Designing a minibinder against an ACT domain-containing protein

The site on this ACT domain-containing protein from Ignisphaera aggregans poses a mixed chemical problem. Hydrophobic side chains from a helix and a neighbouring strand lie among acidic and basic residues, and the strand offers backbone groups for hydrogen bonding. A binder has to cover the nonpolar surface while accommodating charges of both signs.

Target sequence: MSSVSQIVREIVLSDPCTLQCILNDIVNYTKLSKKITPLVNELAGHSVNIDTVKMALIRFANKAMREFSLLRRDVAEVLAKSSIEIRTGISIITLKNLAFTKIASMIPGLTQRARFVAIMQSLLVTTLVLDNETADEIIAKLSKEDIVQLQKDYAAIVIVSPIEIMYTPGVLSYITNILALNNVNIVHIESCYTDTIIVVSREDLLKAFQVLSRYIDASKKLTQSRQAQEPQTIDLGYE

Starting binder, 76 residues: REEEEESPEEMFELFKELLKRYAKNPDDESLLYSAEEILEDFKRQVEENPSEEYKELLPKMEEMLREALKKRRRRR

The predicted pose of the binder on its target:
Amino acid sequence: MSSVSQIVREIVLSDPCTLQCILNDIVNYTKLSKKITPLVNELAGHSVNIDTVKMALIRFANKAMREFSLLRRDVAEVLAKSSIEIRTGISIITLKNLAFTKIASMIPGLTQRARFVAIMQSLLVTTLVLDNETADEIIAKLSKEDIVQLQKDYAAIVIVSPIEIMYTPGVLSYITNILALNNVNIVHIESCYTDTIIVVSREDLLKAFQVLSRYIDASKKLTQSRQAQEPQTIDLGYE
Amino acid sequence: REEEEESPEEMFELFKELLKRYAKNPDDESLLYSAEEILEDFKRQVEENPSEEYKELLPKMEEMLREALKKRRRRR
Repeated sequence: MSSVSQIVREIVLSDPCTLQCILNDIVNYTKLSKKITPLVNELAGHSVNIDTVKMALIRFANKAMREFSLLRRDVAEVLAKSSIEIRTGISIITLKNLAFTKIASMIPGLTQRARFVAIMQSLLVTTLVLDNETADEIIAKLSKEDIVQLQKDYAAIVIVSPIEIMYTPGVLSYITNILALNNVNIVHIESCYTDTIIVVSREDLLKAFQVLSRYIDASKKLTQSRQAQEPQTIDLGYE
Repeated sequence: REEEEESPEEMFELFKELLKRYAKNPDDESLLYSAEEILEDFKRQVEENPSEEYKELLPKMEEMLREALKKRRRRR
């Protein structure tokens, strides 16, 4: 039987948004306790007092601030140095892997001509992200049963980041989270080296660009503020 | 209730934002290339779905891009 403290820890660790709010010290623990107590009761198999849950949350918060502070990397520095490139007229073709063999010989020629190419293969399917025109050439060589899904006339946002993205936890989760919070659906996502490729609908393109740009700008201001506006006590990592 | 169409105003707004940001950060060539992509997409939409609004905005967009390219060349 898990203790209330262990149950509370598991609930909070399974919810990254709540954990982040706790780490930033912005939580109303009375409200959070009331919200999670029904789940605590279910997992404990008996009724637990809301004040007991609240105190367990506060104890967790104090330990978490010590435990997780050593895992931080400055996501803002990576985002501040990132740029956005837009490609329009993008199609996504998802094929059965056997169907890919029918068009594999075409790929070298198409990659020389295509305005955009991204290919990802899983165990069951191959997904091709291509400009509309190149996608039409491939579709013409396939039968209906070869194609698992076809999505035409989308847009791609390519986020080009410094090498540190490869070693900085949290950058991709930050990008996807701000898109989700603004109700932007990610139709397809992949990364290639330091590039993050996100496919969105045409209807979402303006909003996606505005949101990403706003957060990149905020990241630039935050990193400049720490370096340029430190009054008398400064620690910008130069020591 | 009807389907929400991408409007020429939204395409034009995105184009303006890209060029405005490029003007503030001209080392970021991706912004200029992205504005070119939007212009080409706009031209395709004009051919497929012509309207008076598309016809009015296209020459404007072309002139704005031309001016941005002139400034880029002089800066070099």

At the start, the binder's first helix lies against the target helix bearing R202, L206 and F209, while its second meets the target strand from E85 to T88. Each candidate carries one or more substitutions in the parent, the best design up to that point, and is compared with it. All structures are models, and every gain, loss or tie in binding comes from computation rather than measurement.

1. With R44D, in the second helix, predicted affinity is lower, and the starting design remains the parent. Binder R44 forms a salt bridge with target D153, although it also lies near the like-charged target R202. The aspartate makes no lasting contact with the target. Losing the bridge and placing an acid near D153 probably outweighs any relief from repulsion.

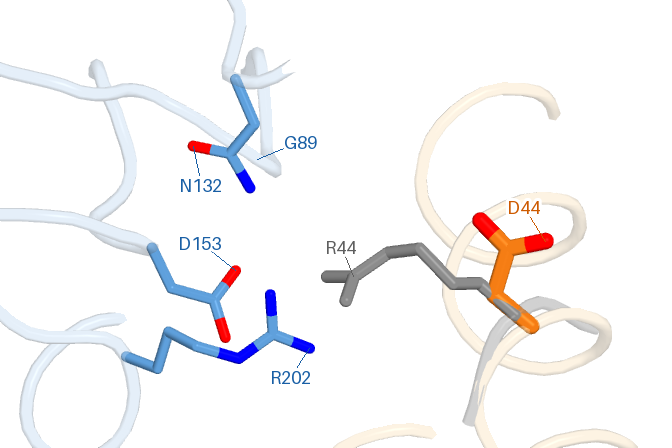
R44D near target D153 and R202, with the old side chain in gray, the new one in orange and target residues in blue. In every panel, a dashed line is a polar contact in that particular model; the discussion ignores those that don't recur across predictions.

2. L18I, in the first helix, scores above the parent and is carried forward. Both side chains rest against target I86 and F209, so the contacts at this position do not explain the gain. Elsewhere, binder N25 acquires a hydrogen bond to target K220, while binder L14 loses touch with I86 and binder R21 with F209. The branched isoleucine may settle the helix a little differently.

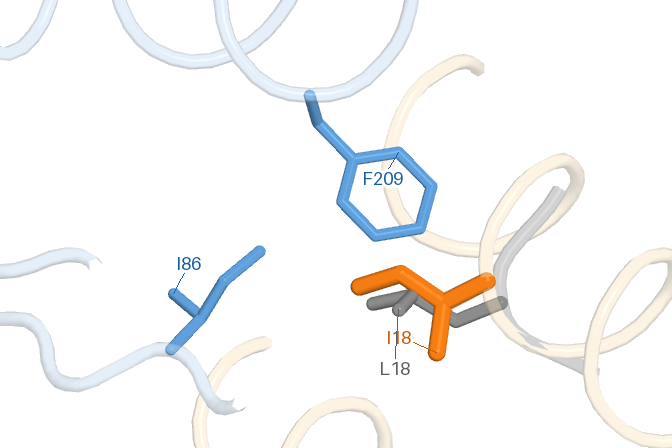
L18I with target I86 and F209.

3. R21Y leaves predicted affinity about the same and is not kept. On the first helix, R21 touches target S213 and pairs with target D217, at the price of approaching target K220. Tyrosine gives up both charge interactions and lies against S213 and F209 instead. The binder's hydrogen bonds to target Q210 and K220 disappear, and one forms between binder S30 and the backbone of target I84. These exchanges appear to balance.

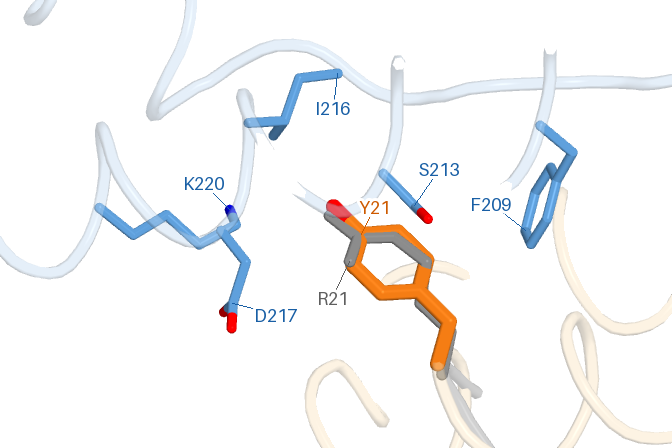
R21Y with target F209, S213, D217 and K220.

4. The loop substitution N25F scores level with the parent, which is retained. Asparagine hydrogen-bonds to target K220, whereas phenylalanine leans against that lysine, and binder K24 picks up a salt bridge with target D217. This edge of the site seems to accept either a polar or a nonpolar partner.

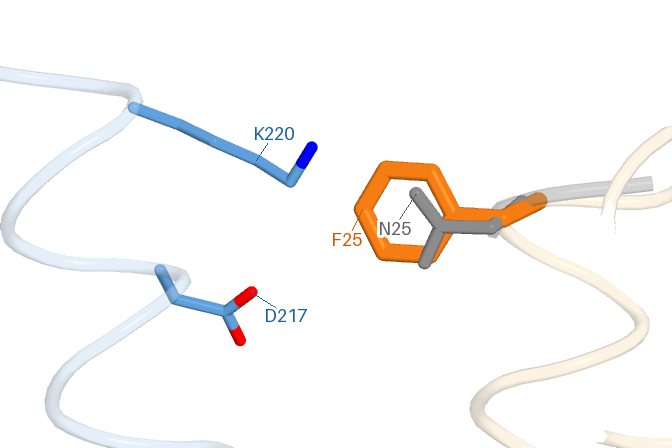
N25F beside target D217 and K220.

5. Combining L14I, R21L and L31K makes predicted affinity far lower, and the candidate is dropped. It cannot be placed reliably on the target, so its contacts are unknown. In the parent, L14 covers target L205, L206 and F209, R21 pairs with target D217, and L31 in the second helix also meets F209. Putting a lysine against that aromatic ring could be costly, but the three effects cannot be separated.

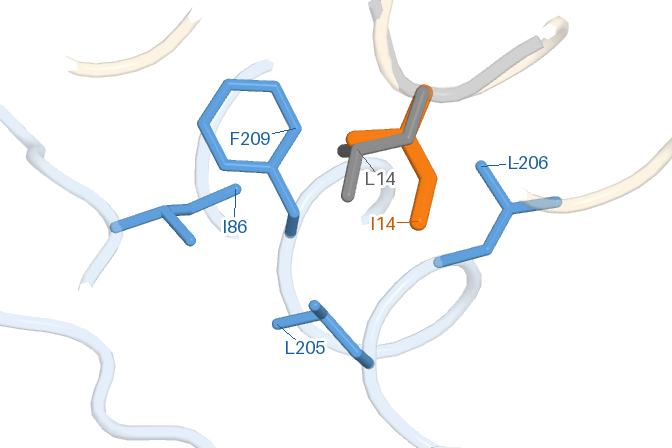
L14I, one of this candidate's substitutions, with target I86, L205, L206 and F209.

6. L31F scores far below the parent and is discarded. Phenylalanine touches target F209 just as leucine does, and binder R21 even gains contact with that ring, so the contacts give no clear reason for the drop. One possibility is that a bulky, rigid ring fits poorly in a space that suits leucine.

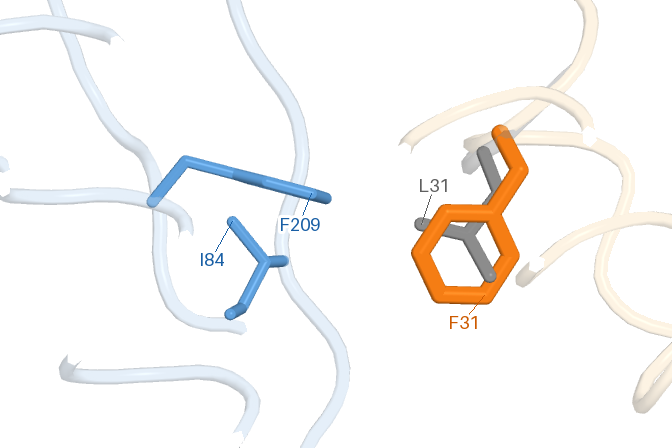
L31F with target I84 and F209.

7. For E17S, R21Y and D28T together, predicted affinity is far lower, so the parent stays. No dependable binding pose emerges. The parent's E17, in the first helix, lies across target F209 and Q210 and hydrogen-bonds to the latter, while loop residue D28 only grazes target S83. R21Y alone is neutral in candidate 3, which points to the other substitutions or to the combination, without singling out a cause.

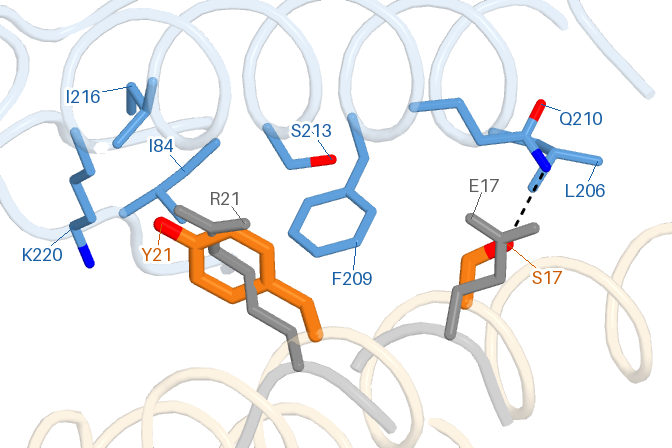
R21Y and E17S with target L206, F209, Q210, S213 and K220.

8. E17G scores below the parent and is not adopted. Glycine keeps only a faint contact with target F209, losing the glutamate's coverage of that ring and its hydrogen bond to target Q210. Binder L31 also loses contact with F209. The likely cost is uncovered target surface, perhaps compounded by glycine's tendency to loosen a helix.

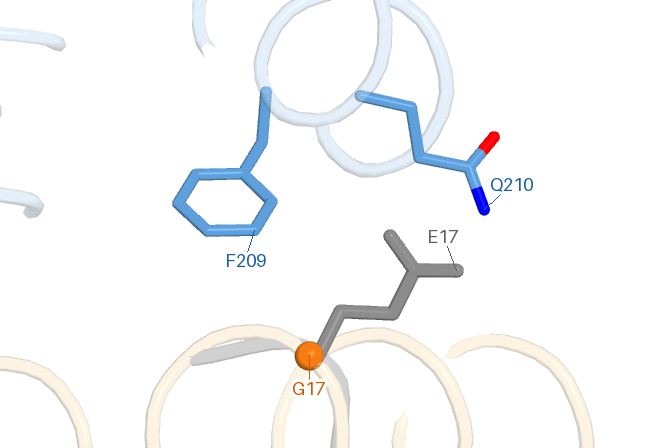
E17G with target F209 and Q210.

9. A candidate with L14T, Y33Q and R44T has far lower predicted affinity and is set aside. Its position on the target is too uncertain to read contacts from. In the parent, Y33 has no consistent target partner and R44 sits near the like-charged target R115, whereas L14 covers target L205, L206 and F209. A small polar threonine on that hydrophobic patch is the natural suspect, though it is not tested alone.

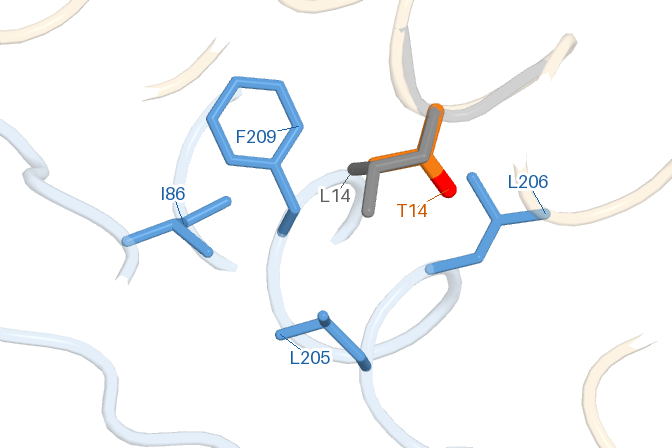
L14T, with the candidate laid onto the parent's pose, near target I86, L205, L206 and F209.

10. With Y33R, predicted affinity is higher, and this candidate becomes the parent. The tyrosine, on the second helix, has no regular contact with the target. Arginine lies along target E85 and forms a salt bridge with it. It also comes near target R87, but the new ion pair and added contact appear to outweigh that repulsion.

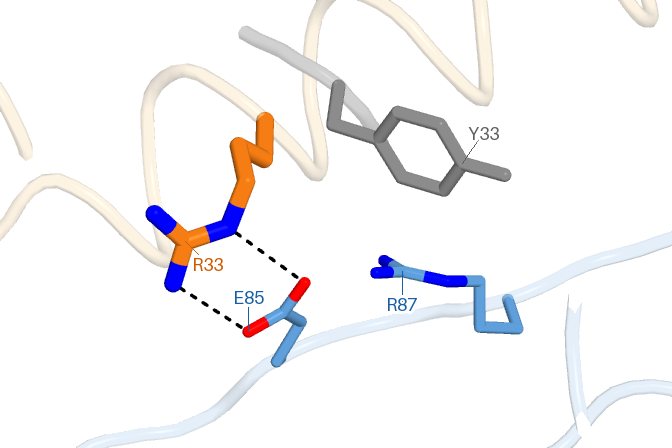
Y33R with target E85 and R87.

11. I38Y, also on the second helix, scores far below the parent and is rejected. Isoleucine only brushes target I86, T88 and L205, and tyrosine makes fuller contact with I86 and T88. However, binder E37 loses its hydrogen bonds to the backbone and side chain of T88, despite gaining a salt bridge with target R87, and binder R33 no longer lies along target E85. The larger ring plausibly pushes the helix out of alignment with the strand.

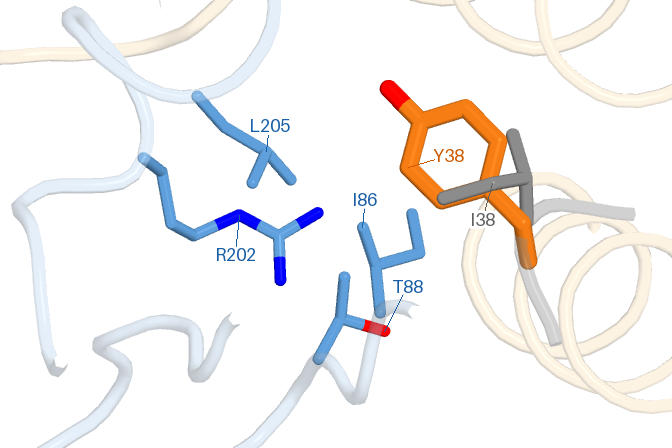
I38Y with target I86, T88, R202 and L205.

12. S7D, E10R and S30H together give higher predicted affinity, and all three pass into the new parent. On the first helix, S7 has no stable partner, while D7 rests against target R202 and forms a salt bridge with it. E10 scarcely reaches target L206, while R10 lies against target E203. On the second helix, S30 touches only target E85, while H30 hydrogen-bonds to E85 and extends to target S83 and V160. Binder M11 takes up contact with R202 as binder E6 loses it, and binder L14 regains target I86. Each substitution could contribute, and none can be credited individually.

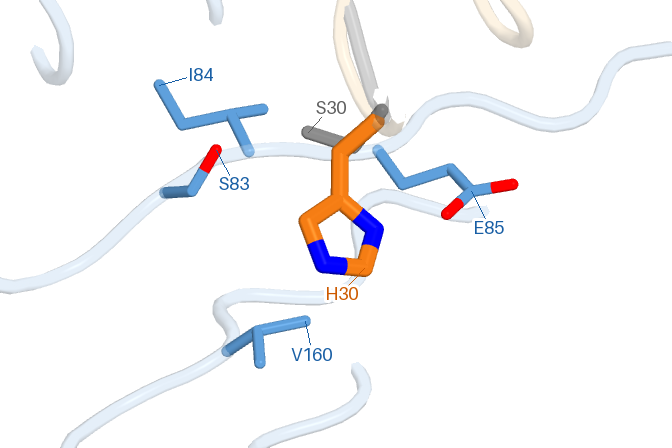
S30H, one of this candidate's substitutions, with target S83, I84, E85 and V160.

13. Predicted affinity is essentially unchanged by Q45R, so it is left out. Glutamine, on the second helix, makes only marginal contact with target R202. Arginine forms a salt bridge with target D153 but also presses against the positively charged R202, and binder R44 loses a hydrogen bond to target T88. The gains and losses probably cancel.

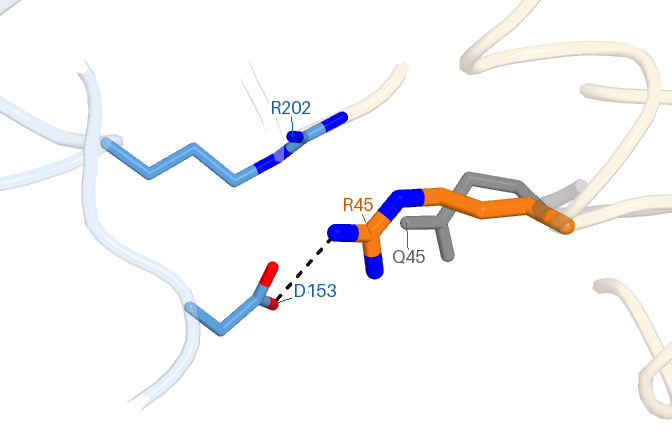
Q45R with target D153 and R202.

14. E17L scores on a par with the parent, and the glutamate stays. Leucine covers target F209 and Q210 as glutamate does, without the hydrogen bond to Q210, and binder R21 gains contact with F209. Taken with E17G, this suggests that position 17 needs a side chain large enough to cover this surface more than it needs a charge or hydrogen bond.

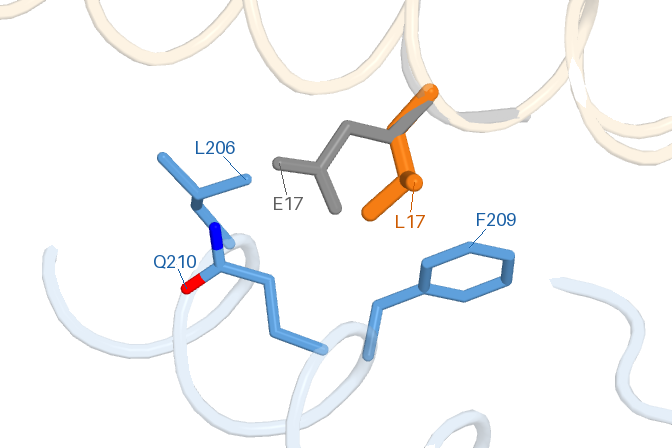
E17L with target L206, F209 and Q210.

15. When E17D, I18E and R33S are made together, predicted affinity is far lower, and none is kept. The modelling finds no convincing arrangement of the complex. Relative to the parent, the candidate shortens the side chain over target F209 and Q210, replaces an isoleucine against F209 with an acid, and removes the arginine paired with target E85. Any of these could hurt, and their shares are unknown.

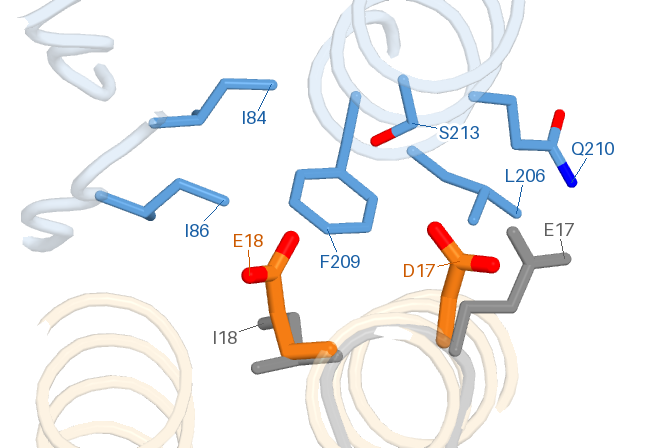
E17D and I18E, with the candidate laid onto the parent's pose, near target I86, L206, F209 and Q210.

16. L14V scores below the parent, which again stays. Leucine spans target I86, L205, L206 and F209, but valine reaches only L205 and L206. Binder E17 and I18 gain contacts with L206 and I86 respectively, while binder E13 loses L206 and binder E37 loses its hydrogen bonds to target T88. Leucine's reach seems to seat the binder across both helix and strand, a reading compatible with the combinations containing L14I and L14T.

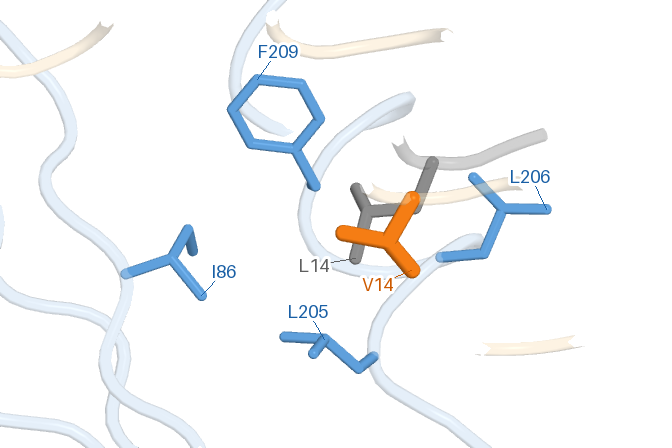
L14V with target I86, L205, L206 and F209.

17. E37D makes no appreciable difference to predicted affinity and is not carried forward. Like glutamate, aspartate lies against target R87, hydrogen-bonds to the backbone and side chain of target T88, and pairs with target R115. Binder D41 and R44 lose their hydrogen bonds to T88, and R44 gains a salt bridge with target E133. The carboxylate appears to matter more here than the length of the side chain.

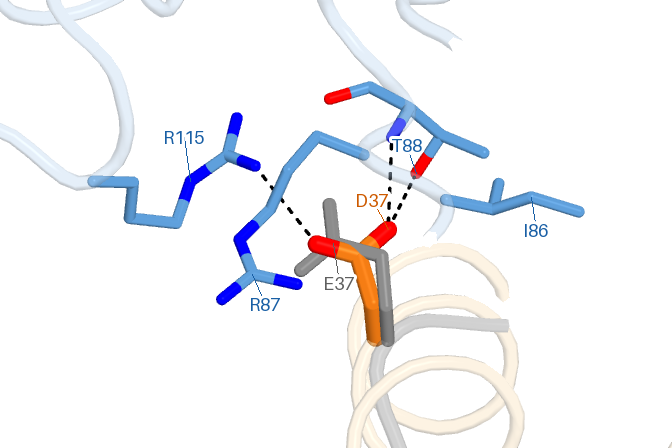
E37D with target I86, R87, T88 and R115.

The best design overall is candidate 12, which carries S7D, E10R, L18I, S30H and Y33R. Its predicted affinity is far higher than that of the starting design, and its interface is modelled with confidence.

Final sequence: REEEEEDPERMFELFKEILKRYAKNPDDEHLLRSAEEILEDFKRQVEENPSEEYKELLPKMEEMLREALKKRRRRR

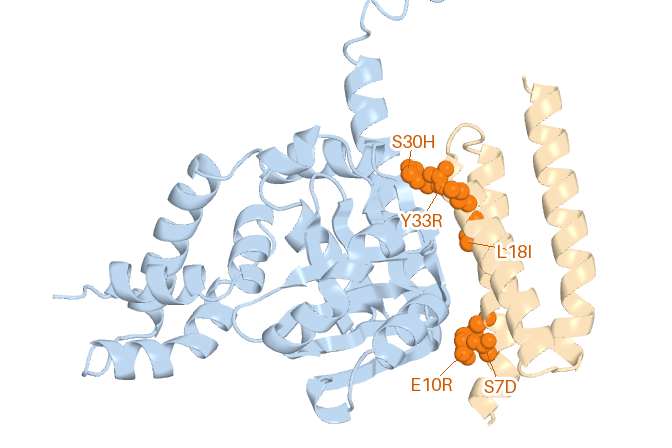
The final complex, with the target in pale blue, the binder in pale orange and the side chains that differ from the start as orange spheres.

The predictions favor a closely fitted aliphatic core over target I86, L205, L206 and F209, made by leucine at binder position 14, isoleucine at 18 and leucine at 31. Position 17 is best filled by a side chain that covers target F209 and Q210, whether glutamate or leucine.

Around this core, the favored designs match the target's polar groups. Binder R33 pairs with target E85, and either acid at binder position 37 engages target T88 and R115. Binder S34 hydrogen-bonds to the backbone of target I86 and binder D41 engages T88 and R202, although neither position is varied. Binder D7, R10 and H30, facing target R202, E203 and E85 respectively, are supported only as a set. Binder positions 21, 25 and 45 tolerate the single substitutions tried, with no predicted gain.

The predictions disfavor aromatic bulk at binder positions 31 and 38, a shorter side chain at 14, glycine at 17 and aspartate at 44. Combinations that put polar or charged residues into the hydrophobic core also score far below their parents, although the responsible substitutions are not isolated.